Researcher: The binder covers a surface of helices, strands and loops, mixing charged and hydrophobic side chains, on a Halomonas protein with a transcription elongation factor GreA/GreB C-terminal domain.

Target: MSRAFTREDDERPEAPPERAISDQPNYMTQRGYEAMQRQLAVLQQRREVLMGSEALERESDLALVERDIRYYNARLASAIVVPPQSTAPEQVAFGTRVHFEDEKGNTHCYRIVGEDEALASADEQPEHTTRLLSWASPLARALMRSSVGDRVVWPRPSGNLEIEVTAIES

Starting 81-residue minibinder: GELTPEERKAKIKMLRKRLIELHYRQDQLLRELHHLRDEGVDNFDDDERSEEIEKQMQEVREALKDTREQIADVYAQFHAL

Backbone model:
Amino acid sequence: MSRAFTREDDERPEAPPERAISDQPNYMTQRGYEAMQRQLAVLQQRREVLMGSEALERESDLALVERDIRYYNARLASAIVVPPQSTAPEQVAFGTRVHFEDEKGNTHCYRIVGEDEALASADEQPEHTTRLLSWASPLARALMRSSVGDRVVWPRPSGNLEIEVTAIES
Amino acid sequence: GELTPEERKAKIKMLRKRLIELHYRQDQLLRELHHLRDEGVDNFDDDERSEEIEKQMQEVREALKDTREQIADVYAQFHAL
């Protein structure tokens, strides 16, 4: 039997898995929101180029780009953008940079950001820049609303740890 | 070399599938790197565990570099066809 009009595997590569969408509130810093917008624009432009392309990688590249566009569209549509605070925050809040001391007196520094911004920073190796911490993490939740001088209990699977907030910056 | 039409078609199909698989691996490695970074935060007071985590993170970064090089190789093979 002739199947002259069928191009099964040749026409449709196996689709990449969809990227999971977090069910947490989608808070974003202004910087994080703008970075997501820029990436979506890059992906949309690449999609346009691929739509007109006869390149052999077209079908696989389109599948990857369209998956990512769906992710970015969903995340941007649900974004709750939190603008930067004034120059003298009194309490740890979303978007602030917090310093704390551990039991040995070592200082640690994190900026509390949205889930996408924190995830993206994992691939970066900024040697001296502030590390980013998801607002949804147990550490961020333990630090939230604390003030300089507060001793905070950080719940962890390995056991609670007490830390002291030493500075808060915008 | 010269590929028959059937061999060329098979190679294109293989390269497209390979590209999807490599991007999936890259996604997995990025999630693992993020997970290890979070684990490092959770264990910063344990010197032995922190050093082990840092070693694991470096291994994942090497695998990411290797995966990205394999992706580049797939594109080079497309362009050679």

Modeller: Every structure and outcome here is computed by prediction, and none is measured. Each variant is built on the running best and compared with it.

Researcher: Binder loop residue D45 forms a salt bridge with target R156, and terminal L81 rests on target L56. Does D45L with L81F bind more tightly or more loosely?

Modeller: More loosely, by prediction. L45 lies against target D102, E103, K104 and L161, while F81 keeps L56. Losing the charge pair may matter, but neither substitution is tested alone.

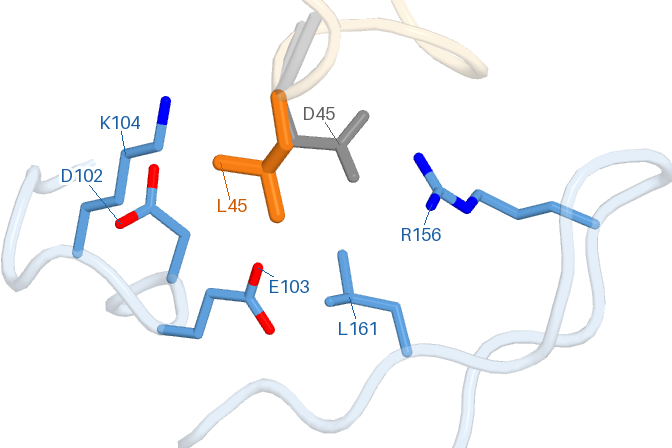
D45L near target D102, K104, R156 and L161, with the old side chain gray, the new one orange and target residues blue. These views use one predicted model apiece and draw its polar contacts as dashes; the text counts only contacts that most of the models share.

Researcher: K9, in the binder's first helix, has no stable target contact. Does K9D leave binding unchanged?

Modeller: Yes, predicted binding is about the same. D9 finds no lasting partner either, which probably explains the tolerance.

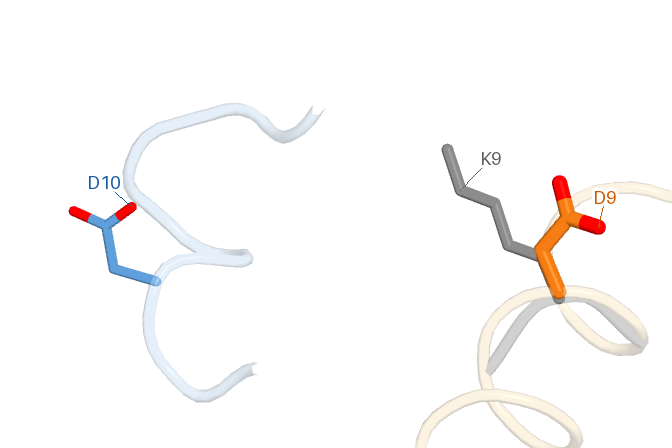
K9D beside target D10.

Researcher: Y75, in the binder's second helix, lies against target E57 and D61, hydrogen bonding to D61. Does Y75Q weaken binding?

Modeller: Yes, greatly, in the prediction. Q75 only grazes D61. Glutamine can hydrogen bond, but apparently lacks the reach and broad ring needed here.

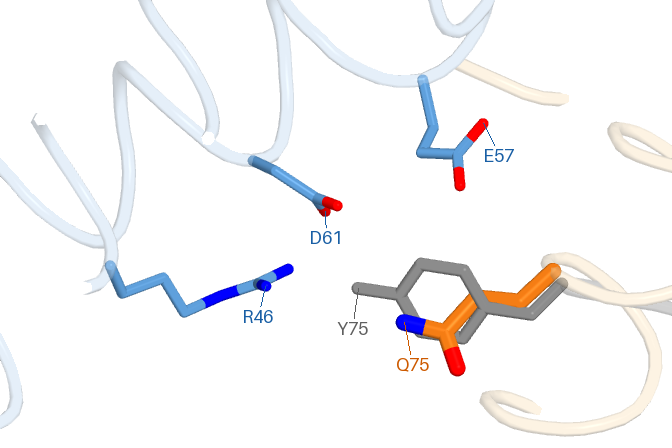
Y75Q with target R46, E57 and D61.

Researcher: Binder loop residue F44 nestles among target F100, D102, H108, W154 and L161, while D45 pairs with R156. Is F44K with D45E a poorer binder?

Modeller: Yes, it is predicted to be poorer. K44 just brushes H108, and E45 trades the salt bridge for target N106. Lysine likely suits this largely hydrophobic pocket badly, though either change could contribute.

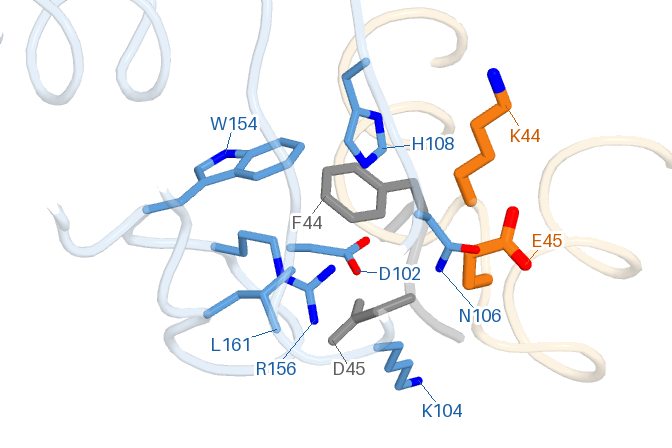
F44K and D45E with target N106, H108, W154, R156 and L161.

Researcher: Binder H34 contacts target A118 and L119, and F78 covers target L56 and E57. Does H34W with F78N cost anything?

Modeller: Yes, a great deal of predicted binding. W34 hydrogen bonds to the L119 backbone and N78 to E57, but N78 leaves L56, and binder I20 loses target P16 and L64. The new bonds seemingly cannot offset the lost packing.

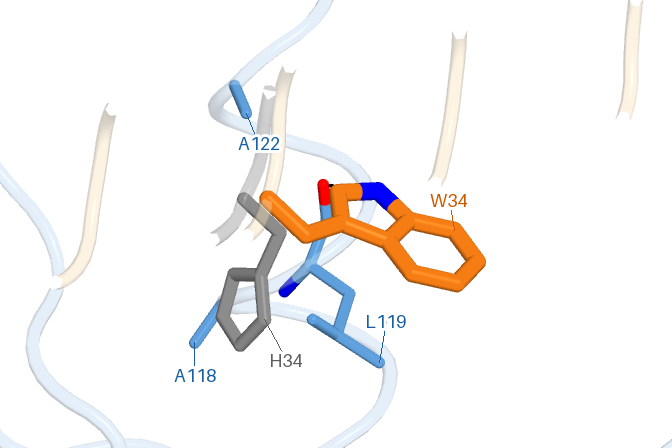
H34W with target A118, L119 and A122.

Researcher: Neither binder K9 nor D47, in the second helix, holds a target contact. Would K9T with D47N hurt the grip?

Modeller: Yes, the predicted grip weakens. Neither new residue engages the target, so the contacts don't explain it.

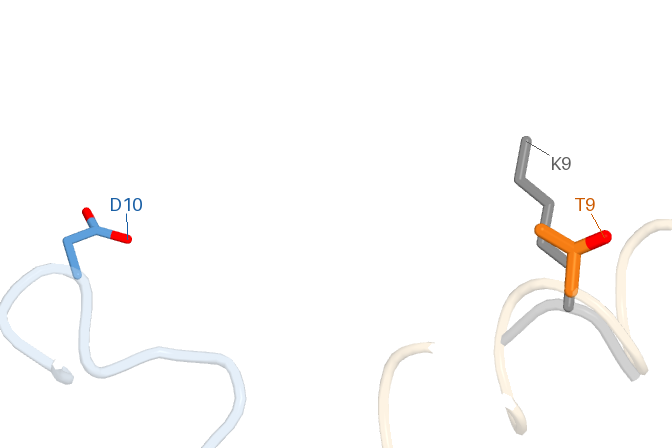
K9T beside target D10.

Researcher: V41, late in the binder's first helix, touches target Y110 and W154. Is V41Y tighter or looser?

Modeller: Tighter, as modelled, so it becomes the running best. Y41 meets target Y110, R131 and L133, and binder D42 now touches W154. The ring probably covers surface that valine cannot reach.

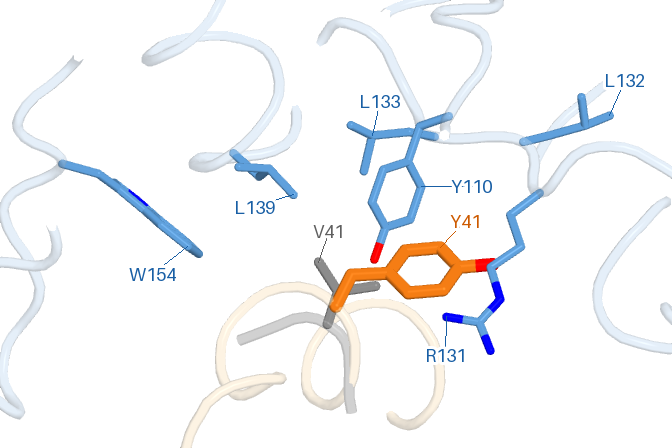
V41Y with target Y110, R131, L133 and W154.

Researcher: Binder Y41 now sits on target Y110, R131 and L133. Does Y41W leave binding unchanged?

Modeller: Yes, computed binding is similar, and tyrosine stays. W41 adds target L132, but either ring seems sufficient.

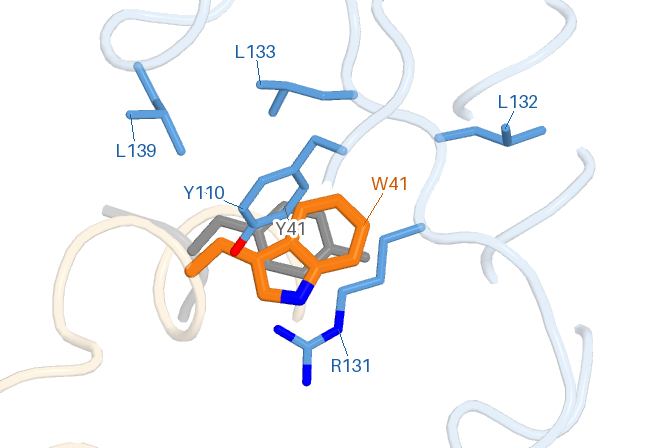
Y41W with target Y110, R131, L132 and L133.

Researcher: L19, in the binder's first helix, skims target S60, D61 and L64. Does L19Y weaken binding?

Modeller: It is predicted to. Y19 presses on all three and hydrogen bonds to D61, but binder Y75 loses its own D61 bond, and binder R16 loses packing with target E59 and S60. The larger ring appears to displace useful contacts.

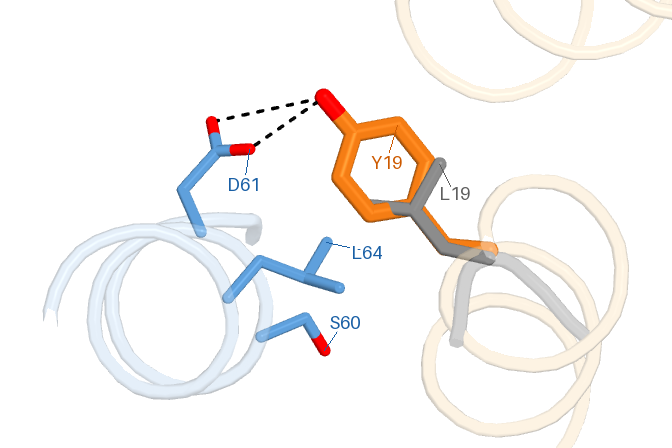
L19Y with target S60, D61 and L64.

Researcher: Binder Y75 holds target E57 and D61, and F78 holds L56 and E57. Is Y75W with F78Y a poorer binder?

Modeller: Far poorer, by prediction. No reliable bound arrangement emerges, so new contacts cannot be read. Crowding is possible, from either substitution.

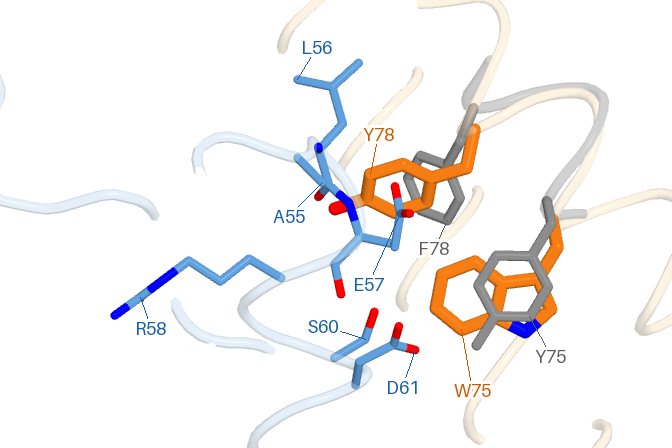
Y75W and F78Y, overlaid on the earlier design's pose, with target L56, E57 and D61.

Researcher: Binder H34 touches target A118 and L119. Binder D42 touches target W154 and bonds through its backbone to R156. Does H34N with D42E cost anything?

Modeller: No, predicted binding improves, and the running best takes both. N34 lies against target L119 and A122. E42 keeps the old contacts, adds target P138 and hydrogen bonds to the L139 backbone. Glutamate's extra reach may help, but the credit cannot be divided.

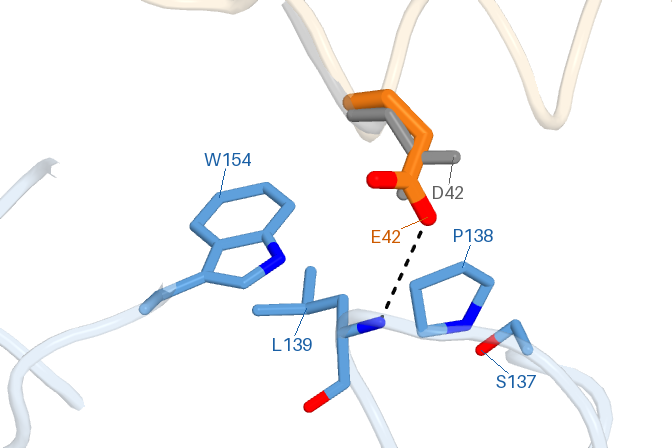
D42E with target S137, P138, L139 and W154.

Researcher: In the binder's first helix, R16 hydrogen bonds to the backbones of target E11 and L56 and touches P13, E59 and S60. Binder L30 touches target D123. Would R16L with L30I hurt the grip?

Modeller: Yes, severely in the prediction, which finds no trustworthy placement. Leucine cannot make arginine's side-chain hydrogen bonds, although branched isoleucine might also disturb the helix.

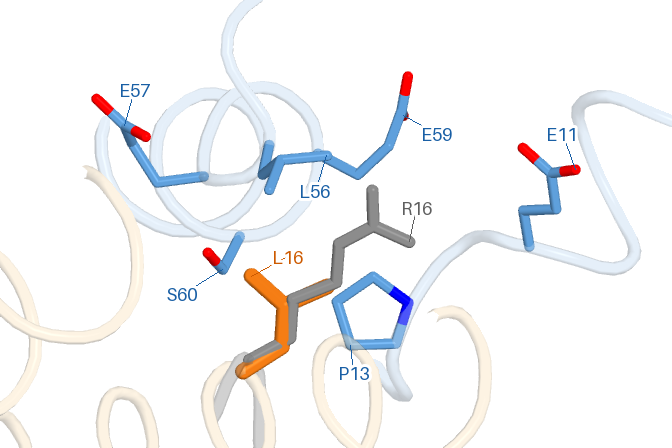
R16L, overlaid on the earlier design's pose, with target E11, P13, L56, E59 and S60.

Researcher: R68, in the binder's second helix, forms a salt bridge with target D123. Is R68K tighter or looser?

Modeller: Neither, as computed, so arginine stays. K68 keeps the bridge, suggesting that either positive side chain serves.

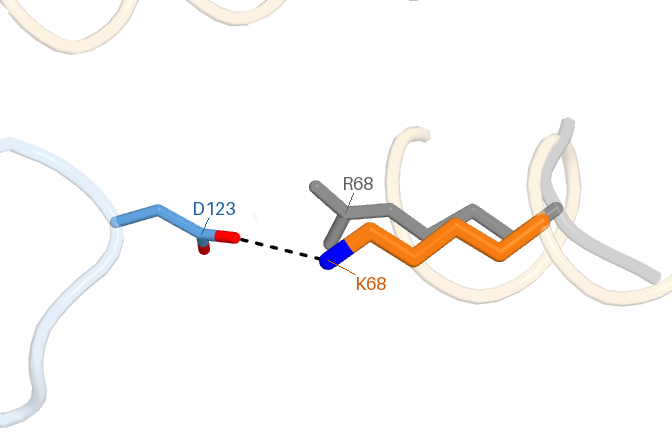
R68K with target D123.

Researcher: In the binder's first helix, I20 fits against target P13, P16, S60 and L64, while N43 brushes target R156 and S158. Does I20M with N43V leave binding unchanged?

Modeller: No, predicted binding falls. M20 loses P13, and V43 only skims R156. Binder R16 gains a salt bridge with target E59 but loses packing there and on S60. Methionine may fit less snugly, though valine could share responsibility.

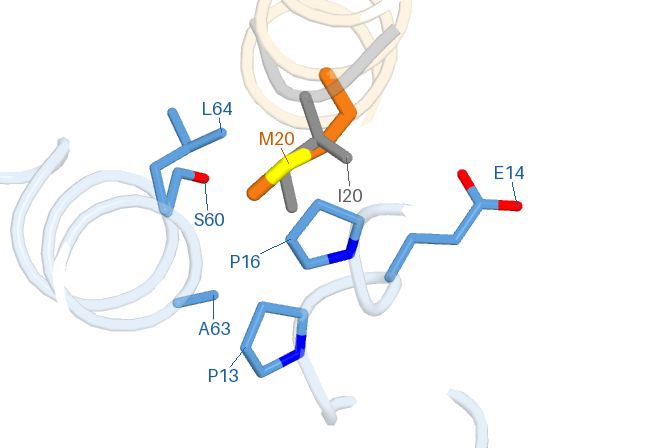
I20M with target P13, P16, S60 and L64.

Researcher: Binder Y41 contacts target Y110 and R131, and F78 contacts L56 and E57. Does Y41W with F78L weaken binding?

Modeller: No, predicted binding looks unaffected, and neither is kept. W41 adds target L132 and L133. L78 retains both partners, though binder L81 leaves L56. Since Y41W alone is neutral, leucine probably suffices at 78.

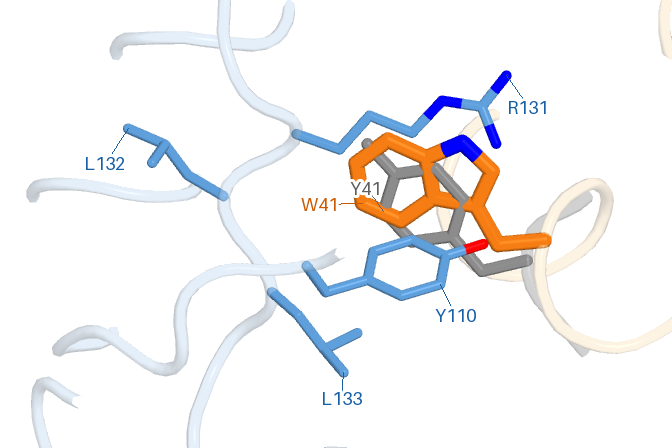
Y41W with target Y110, R131, L132 and L133.

Researcher: The binder's own L64, in its second helix, grazes target D123, and its L81 touches target L56. Is L64F with L81K a poorer binder?

Modeller: Much poorer, the prediction says, with no dependable complex to inspect. Phenylalanine might crowd the binder's helices, or lysine might suit hydrophobic L56 badly; the cause is unresolved.

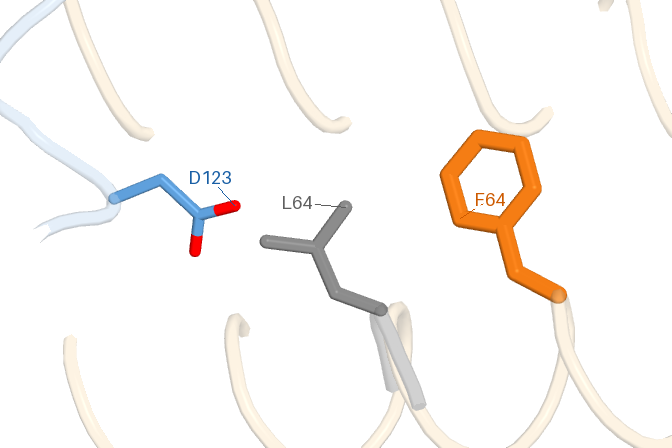
Binder L64F, overlaid on the earlier design's pose, with target D123.

Researcher: In the binder's first helix, R8 brushes target L56 and L30 touches target D123. Does R8Y with L30M cost anything?

Modeller: No, predicted binding holds, and neither is adopted. Y8 meets target R3, while M30 keeps D123, plausibly standing in for leucine.

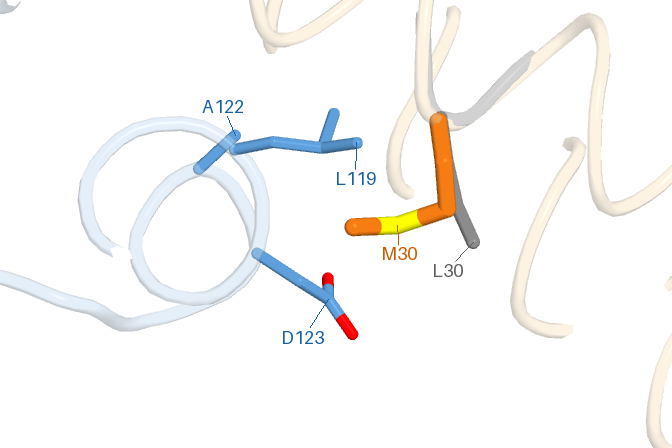
L30M with target L119, A122 and D123.

Researcher: Which design is best overall?

Modeller: The one carrying H34N, V41Y and D42E. It is predicted to bind better than the start, with a confidently modelled interface.

Its sequence: GELTPEERKAKIKMLRKRLIELHYRQDQLLRELNHLRDEGYENFDDDERSEEIEKQMQEVREALKDTREQIADVYAQFHAL

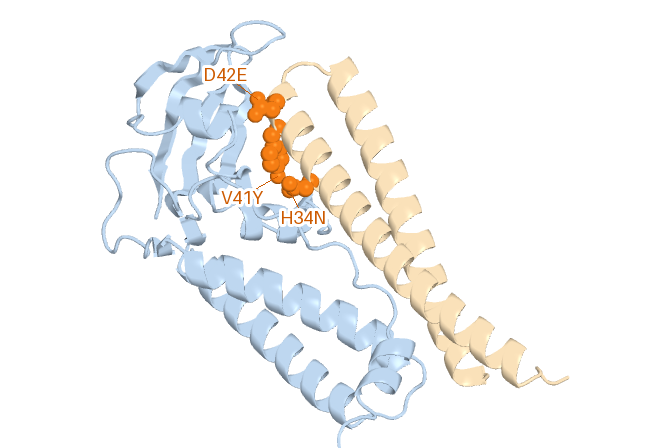
The final complex, with the target pale blue, the binder pale orange and side chains that differ from the start as orange spheres.

Researcher: What does this target want from a binder?

Modeller: The predictions favor a large aromatic at binder 41 against target Y110 and R131, and tyrosine at 75 bonding to target D61. They also favor N34 and E42 as a pair, and a positive charge at 68 facing target D123.

Paired substitutions suggest, less firmly, keeping binder R16 for its backbone bonds, I20 for close packing, F44 in the hydrophobic pocket, D45 opposite target R156, and phenylalanine or leucine at 78 over target L56. Binder D27 pairs with target R67 and R37 bonds to target S121, but neither is varied.

The predictions argue against tyrosine at 19, glutamine at 75 and, more tentatively, enlarging 75 and 78 together or putting lysine on hydrophobic patches. A new hydrogen bond seems to offer little when it costs established contacts.